# Substitutions in a minibinder against ubiquitin thioesterase OTU

The target was ubiquitin thioesterase OTU from Mesangiospermae, possibly a single domain of the protein.

Target sequence: MFISAGITGDGRCLFRSVVHGACLRAGRPVPKENVIQELADDLRTKVVKELIKRRTETEWFLEGDFETYVSDMRRSHVWGGEPELLMSSHVLKVPITVSMWDKRTRCIKAIAEYGHEEYGNEKPVSVLYHDYGHYDLLKTPPLT

Starting minibinder sequence: STFSARRARRILIKFIKKLKKRGGVSKESVEILERYYDLLKNNDLTMEELVRIKKELDEIEKE

Here is the predicted structure of the unmutated complex.
Amino acid sequence: MFISAGITGDGRCLFRSVVHGACLRAGRPVPKENVIQELADDLRTKVVKELIKRRTETEWFLEGDFETYVSDMRRSHVWGGEPELLMSSHVLKVPITVSMWDKRTRCIKAIAEYGHEEYGNEKPVSVLYHDYGHYDLLKTPPLT
Amino acid sequence: STFSARRARRILIKFIKKLKKRGGVSKESVEILERYYDLLKNNDLTMEELVRIKKELDEIEKE
């Protein structure tokens, strides 16, 4: 399990985490950092296209004006959130699970799931959510 | 629940209240509205579940 320094996020953390997790899910080697960044920016572009494609389904819960929202989200330093996780699930056709450290029990607990109804529950892309809105990849612990 | 899910939840509760007050919906649809109202009040729903509820409320609105 890995927890990066979320306070220094560059706005790509959500998309980087999802891309990295998708590679692991596919059994592919983890690309070099510059490739992960390019894939993350590409995922962001596809997520914005998916938001537009699904506007009638998503606009009602987005903050502010839809056109402004998607225009801002195209920028590489803008932090993604739940709408972008939901769209990432649709773009990649995989389930995504969001988890968080529960300090009380000293364990990771799932707090949200996206795409499990449409894409199944097996081997979700797992991300770790921090209180400050930062996301990191959550690697599955050693099995057994 | 997260910020976006909390916002979506509030919007859906408001929408249900609007549909019940407007009238013109079937008795079956009123029962569905009441079930969704209770579900939204008593549970932390995922964004995916909230989107699905919105689609069903949109259908009832057309009645």

All structures and binding outcomes described here were predicted by computation, and none was measured.

1. The M47N mutant was predicted to bind worse than the starting design. Met47, in the binder's third helix, had rested against target Phe61 and Tyr114, and with asparagine there the complex could not be modelled reliably. A short, polar amide was probably a poor replacement for a flexible, hydrophobic side chain beside aromatic rings. The starting design remained the parent sequence.

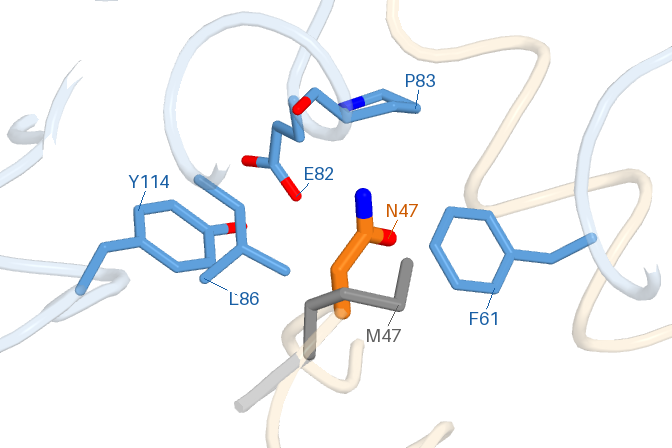
M47N near target Phe61, Leu86 and Tyr114, with the old side chain in gray, the new one in orange and target residues in blue. In every panel, a dashed line is a polar contact in that particular model; some don't hold up in repeat predictions, and the text doesn't count them.

2. With R52K, the binder was predicted to bind about as well as the parent sequence. Arg52 in its third helix had formed a salt bridge with target Glu117, whereas lysine found no lasting partner. This suggested that the bridge was dispensable, at least while the position stayed positive. Arginine was retained.

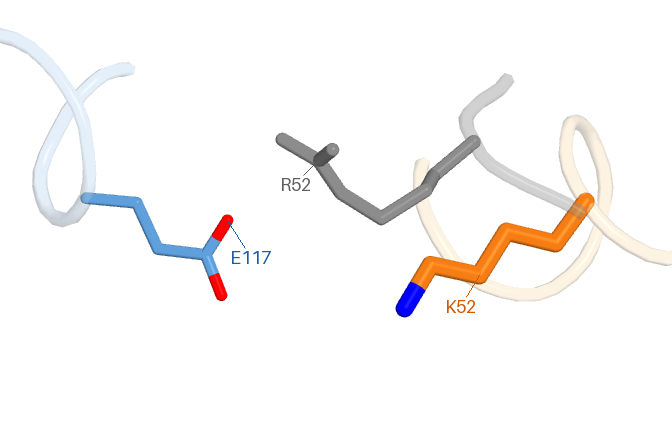
R52K beside target Glu117.

3. Predicted binding was worse after R7M, in the binder's first helix. Arg7 had lain against target Glu63, and the mutant had no dependable placement on the target. Methionine preserved much of arginine's length but neither its charge nor its hydrogen-bond donors, which may have mattered beside an acidic loop residue.

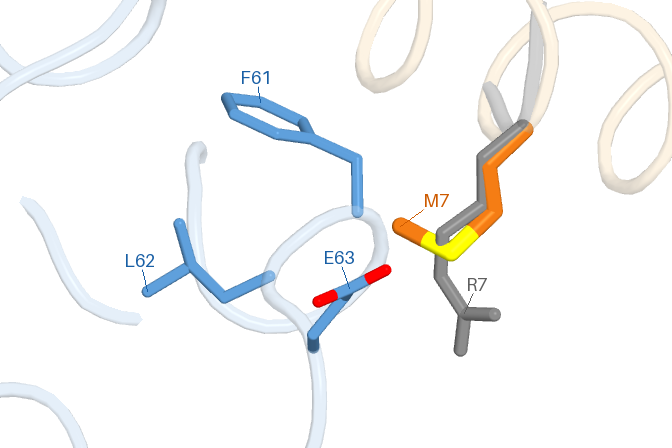
The R7M mutant laid onto the earlier design's pose, with target Phe61, Leu62 and Glu63.

4. K54V gave a mutant that was predicted to bind worse. Lys54, in the binder's third helix, had leaned on target Trp60. The methylene groups of lysine can lie along an indole ring, and the short, branched valine may have lacked the reach or suited the helix less well. The mutant's structure was too uncertain to distinguish these explanations.

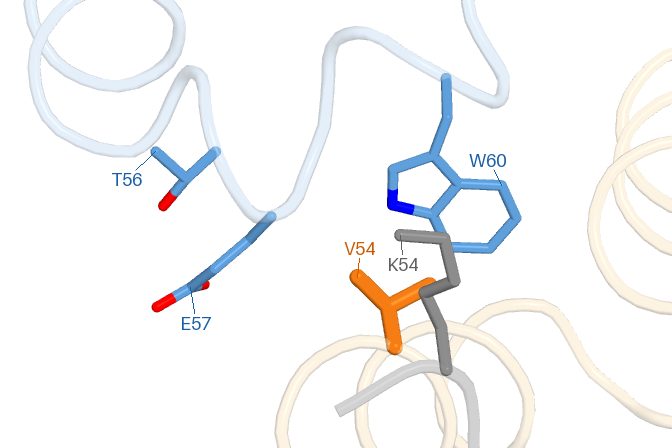
K54V with target Thr56, Glu57 and Trp60.

5. The E48D mutant was predicted to bind better. Glu48, in the binder's third helix, had hydrogen-bonded to the backbone of target Gly115, but its negative charge sat close to target Glu117. Aspartate kept that bond, added another to the backbone of target His116 and settled against Glu117. Being a methylene shorter apparently let the carboxylate meet the backbone with less repulsion. This mutant became the parent sequence.

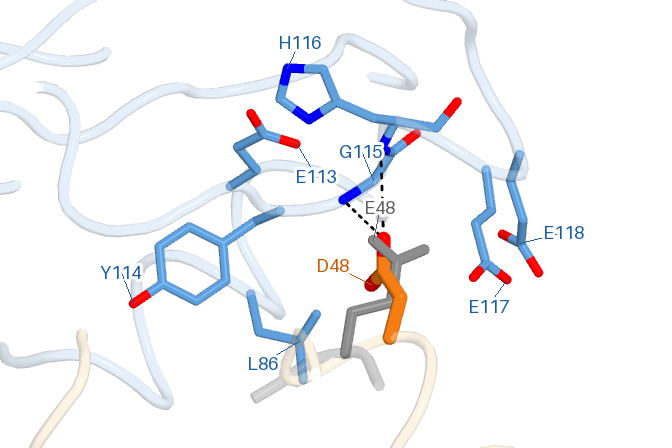
E48D beside the target segment from Glu113 to Glu118.

6. S4D, in the binder's first helix, made predicted binding worse. Ser4 had nestled against target Glu82 and hydrogen-bonded to it through both backbone and side chain. No trustworthy arrangement emerged for the mutant, but repulsion between the new carboxylate and Glu82 was a likely cause.

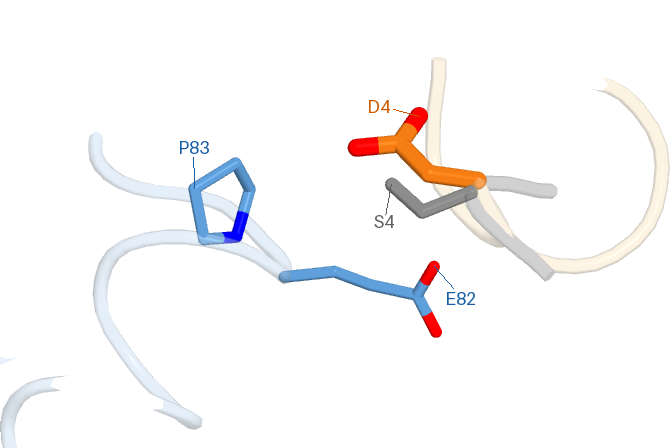
S4D next to target Glu82 and Pro83.

7. A binder carrying K55H was predicted to bind far worse than the parent sequence. Lys55 in its third helix had run alongside target Glu57 and formed a salt bridge with it. Histidine, shorter and mostly uncharged at neutral pH, was unlikely to sustain that pairing, although the mutant could not be positioned well enough to show its contacts.

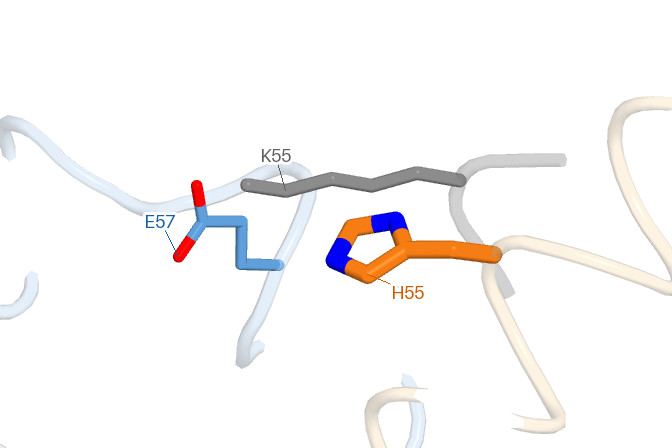
K55H with target Glu57.

8. After E49Q, the design was predicted to bind better. Glu49, in the binder's third helix, had held a negative charge near target Glu117. Glutamine only grazed that residue, while binder Asp48 gained contact with target Tyr114. Since the amide was similar in size but neutral, relief of repulsion was the simplest explanation. E49Q was carried forward, and the parent sequence now contained E48D+E49Q.

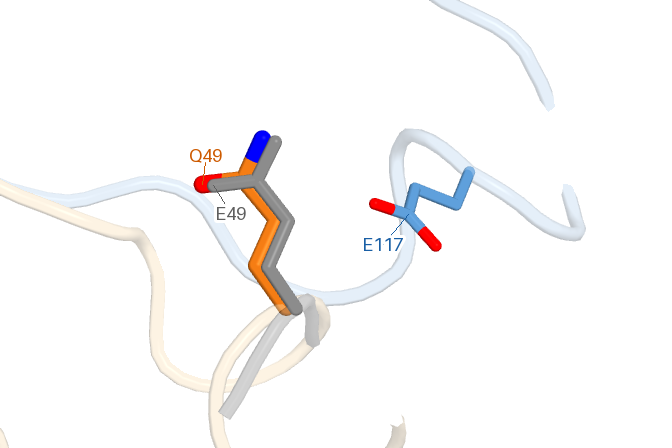
E49Q near target Glu117.

9. The Q49H mutant was predicted to bind far worse. Like glutamine, histidine at this binder position made only glancing contact with target Glu117, and in the first helix binder Phe3 lost its contact with target Glu63. These changes did not readily explain so large an effect. The result did suggest that avoiding a negative charge was not the only requirement at position 49.

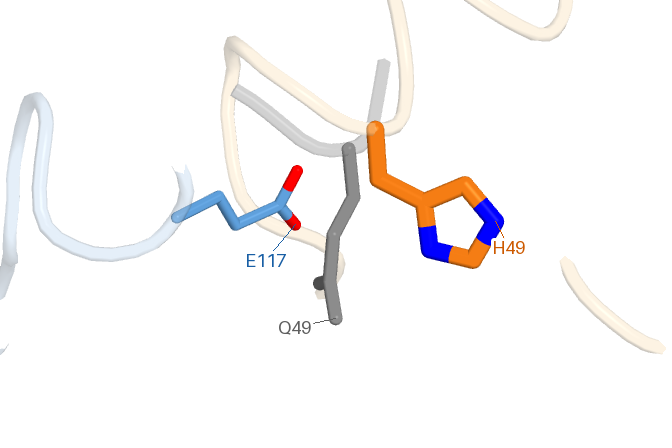
Q49H alongside target Glu117.

10. D48E, which restored the binder's original glutamate, was predicted to make binding far worse. Asp48 had touched target Tyr114 and Glu117 and hydrogen-bonded to the backbone of Gly115 and His116. Glutamate held on to Tyr114 and Gly115 only. Aspartate was thus preferred whether the next binder residue was glutamate or glutamine, and because the two acids share a charge, length seemed to be the deciding property.

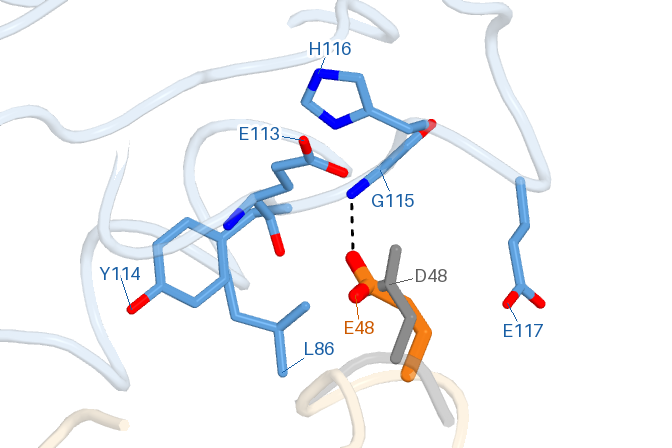
D48E with target Tyr114, Gly115, His116 and Glu117.

11. With V51L in its third helix, the binder was predicted to bind worse. Val51 had touched target Glu57, whereas leucine reached the hydrophobic target residues Trp60, Phe61 and Leu86. However, binder Asp48 lost both its contact with target Tyr114 and its hydrogen bond to Gly115, and binder Lys55 no longer packed against target Glu57. Accommodating leucine may have shifted the helix, costing more than the new hydrophobic contacts returned.

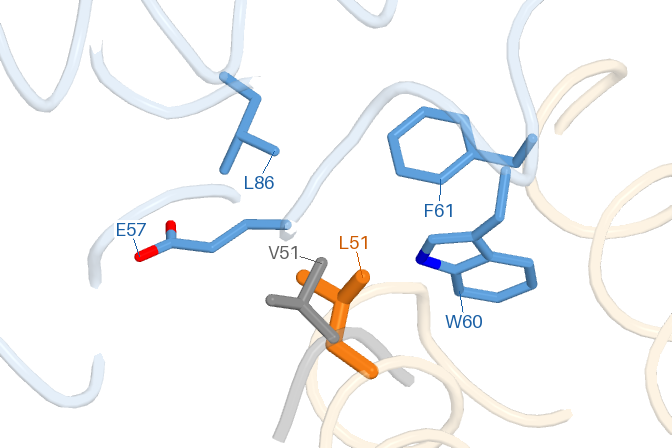
V51L among target Glu57, Trp60, Phe61 and Leu86.

12. S4L produced a mutant that was predicted to bind better. Binder Leu4 gave up serine's side-chain hydrogen bond to target Glu82, kept the backbone one, and extended its packing to target Phe61 and Pro83. Elsewhere, binder Arg7 gained a salt bridge with target Glu63 as binder Phe3 left that residue, and binder Asp48 lost its contacts with target His116 and Glu117. The added nonpolar packing, perhaps helped by the salt bridge, appeared to outweigh the losses. The parent sequence became S4L+E48D+E49Q.

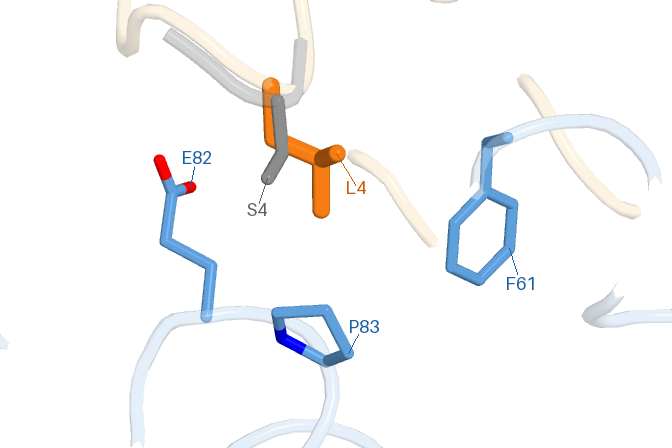
S4L with target Phe61, Glu82 and Pro83.

13. Predicted binding became far worse with L4E. Binder Glu4 still touched target Glu82 and Pro83, but it lost target Phe61 and the backbone hydrogen bond to Glu82. The salt bridge from binder Arg7 to target Glu63 also disappeared, while binder Phe3 returned to that residue. As with aspartate at this position, placing an acid beside Glu82 was probably repulsive, and here it also sacrificed leucine's hydrophobic surface.

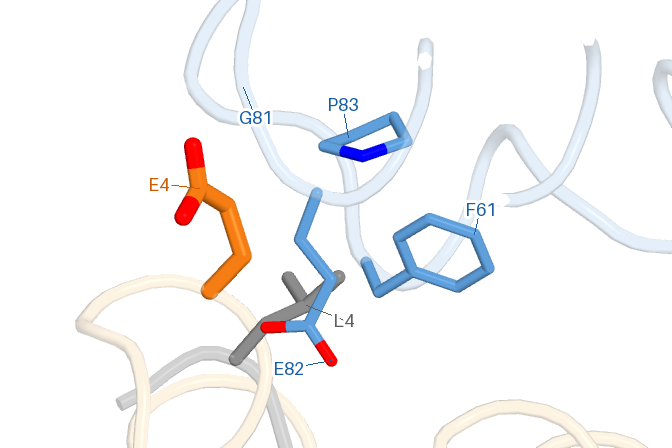
L4E near target Phe61, Gly81, Glu82 and Pro83.

14. The T2K mutant was predicted to bind worse than the parent sequence. Thr2, in the loop before the binder's first helix, had sat against target Glu82 and hydrogen-bonded to it. Lysine scarcely met Glu82 despite its complementary charge. A short side chain with a well-placed hydroxyl seemed more useful here than a long, mobile cation.

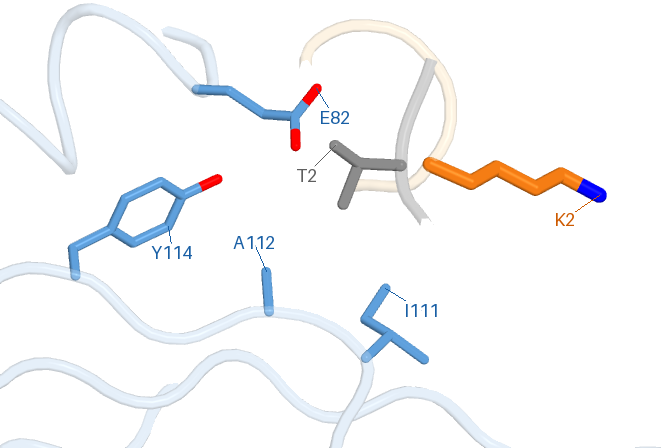
T2K with target Glu82, Ile111, Ala112 and Tyr114.

15. When L4N was introduced, the binder was predicted to bind far worse. Asparagine maintained contact with target Phe61 and Glu82, including the backbone hydrogen bond, but no longer touched target Pro83. Binder Asp48 regained contact with target Glu117. Because asparagine is neutral and close to leucine in size, the comparison pointed to nonpolar surface as the source of leucine's advantage.

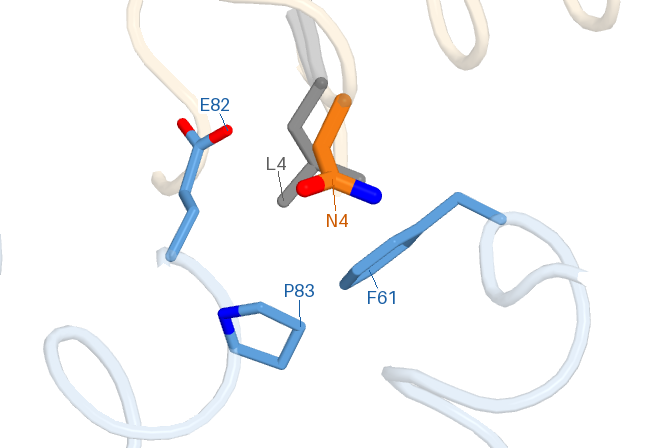
L4N beside target Phe61, Glu82 and Pro83.

16. V51I left predicted binding essentially unchanged. Binder Ile51 kept valine's contact with target Glu57 and also reached target Phe61, while binder Asp48 lost touch with target Tyr114. The gain and loss may have cancelled. Isoleucine shares valine's branching at the beta carbon, which could explain why it was tolerated where leucine was not. Valine stayed in the parent sequence.

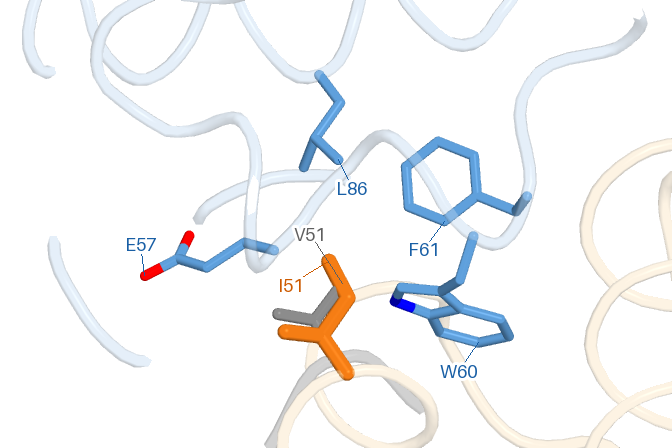
V51I among target Glu57, Trp60, Phe61 and Leu86.

17. The T2S mutant was predicted to bind about the same as the parent sequence. Serine preserved the hydrogen bond to target Glu82 without threonine's packing, and the backbone of binder Phe3 also bonded to Glu82. Binder Asp48 exchanged its contact with target Tyr114 for contacts with His116 and Glu117. Together with the lysine result, this implied that the hydroxyl mattered more than the methyl group at position 2. Threonine was kept.

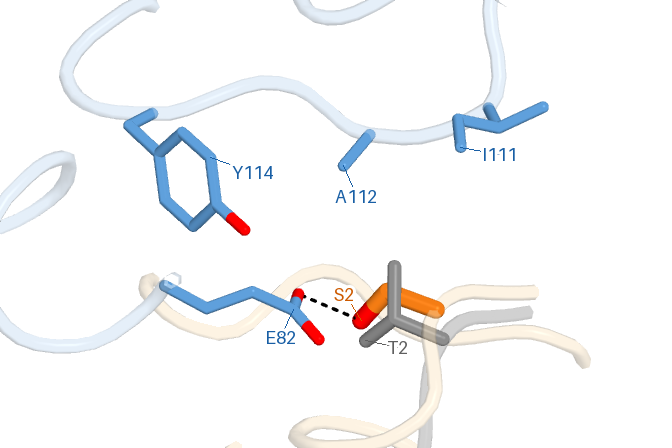
T2S near target Glu82, Ile111, Ala112 and Tyr114.

18. D48Q led to worse predicted binding. Binder Asp48 had rested on target Tyr114 and hydrogen-bonded to the backbone of Gly115. Glutamine left both and bonded to target Glu118 instead, while binder Thr2 picked up a contact with target Ala112. The longer, neutral side chain had found another partner, but this apparently did not make up for losing hold of the target backbone.

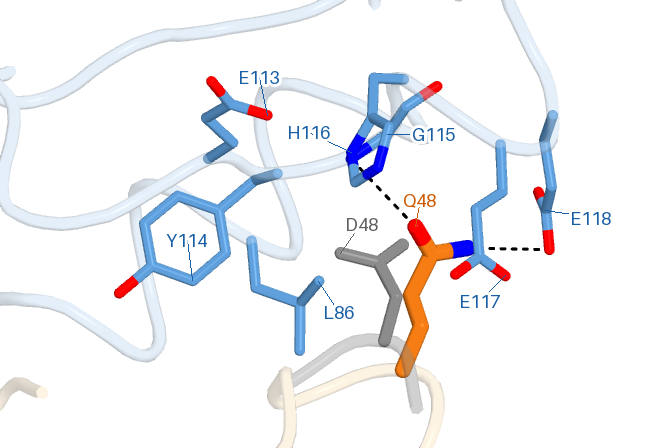
D48Q with target Tyr114, Gly115, Glu117 and Glu118.

19. With D48G, the design was predicted to bind worse. Glycine made no persistent contact with the target, so aspartate's interactions with target Tyr114 and Gly115 were gone. Binder Arg52 also lost its salt bridge to target Glu117, which hydrogen-bonded to binder Thr46 instead. Aspartate therefore seemed to contribute something of its own beyond being smaller than glutamate, although glycine may also have loosened the helix.

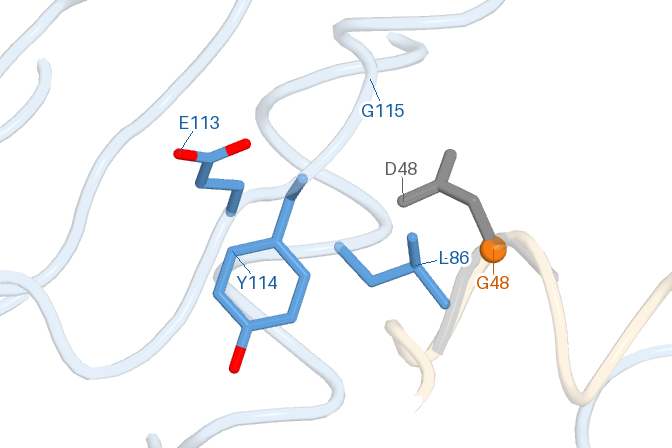
D48G near target Leu86, Glu113, Tyr114 and Gly115.

The best design in the series was S4L+E48D+E49Q. It was predicted to bind far better than the starting design, and its interface was modelled with confidence.

Final sequence: STFLARRARRILIKFIKKLKKRGGVSKESVEILERYYDLLKNNDLTMDQLVRIKKELDEIEKE

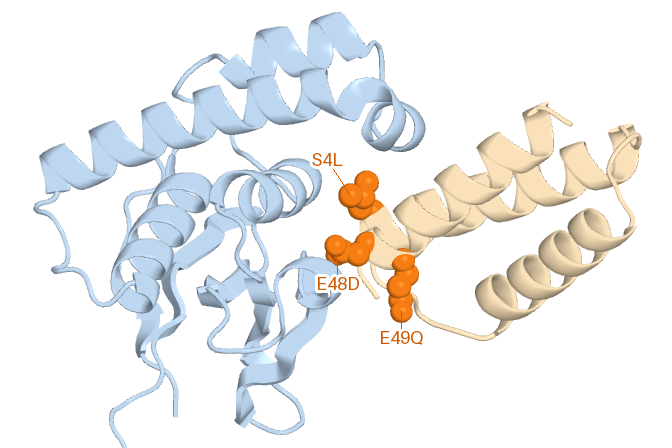
The whole final complex, with the target in pale blue, the binder in pale orange and the side chains of S4L+E48D+E49Q as orange spheres.

Overall, the predictions favored a binder that covered the target's aromatic residues while accommodating the glutamates around them. Near the binder's amino terminus, this meant a small hydroxyl-bearing residue at position 2 for target Glu82, a hydrophobic leucine at position 4 against target Phe61 and Pro83, and arginine at position 7. In the final complex, Arg7 paired with target Glu63 and hydrogen-bonded to the backbone of Phe61. Binder Ala8, Ile11 and Leu12 covered target Trp60, but were never varied.

In the binder's third helix, the predictions favored methionine at position 47 against target Phe61 and Tyr114, and lysines at positions 54 and 55 for target Trp60 and Glu57, respectively. Each of these preferences, like that for Arg7, rested on a single alternative. Position 48 was best served by a short aspartate bonded to the backbone of target Gly115, and position 49 by a neutral glutamine, which hydrogen-bonded to target Glu117 in the final complex. Position 51 accepted valine or isoleucine, and position 52 arginine or lysine.

The predictions disfavored acids at binder positions 4 and 49, where they faced target glutamates, and asparagine in place of the hydrophobic residues at 4 and 47. They also went against lysine at 2, histidine at 49 or 55, and a longer or absent side chain at 48. Leucine at 51 showed that added hydrophobic contact could still lower predicted binding when neighboring interactions were lost with it.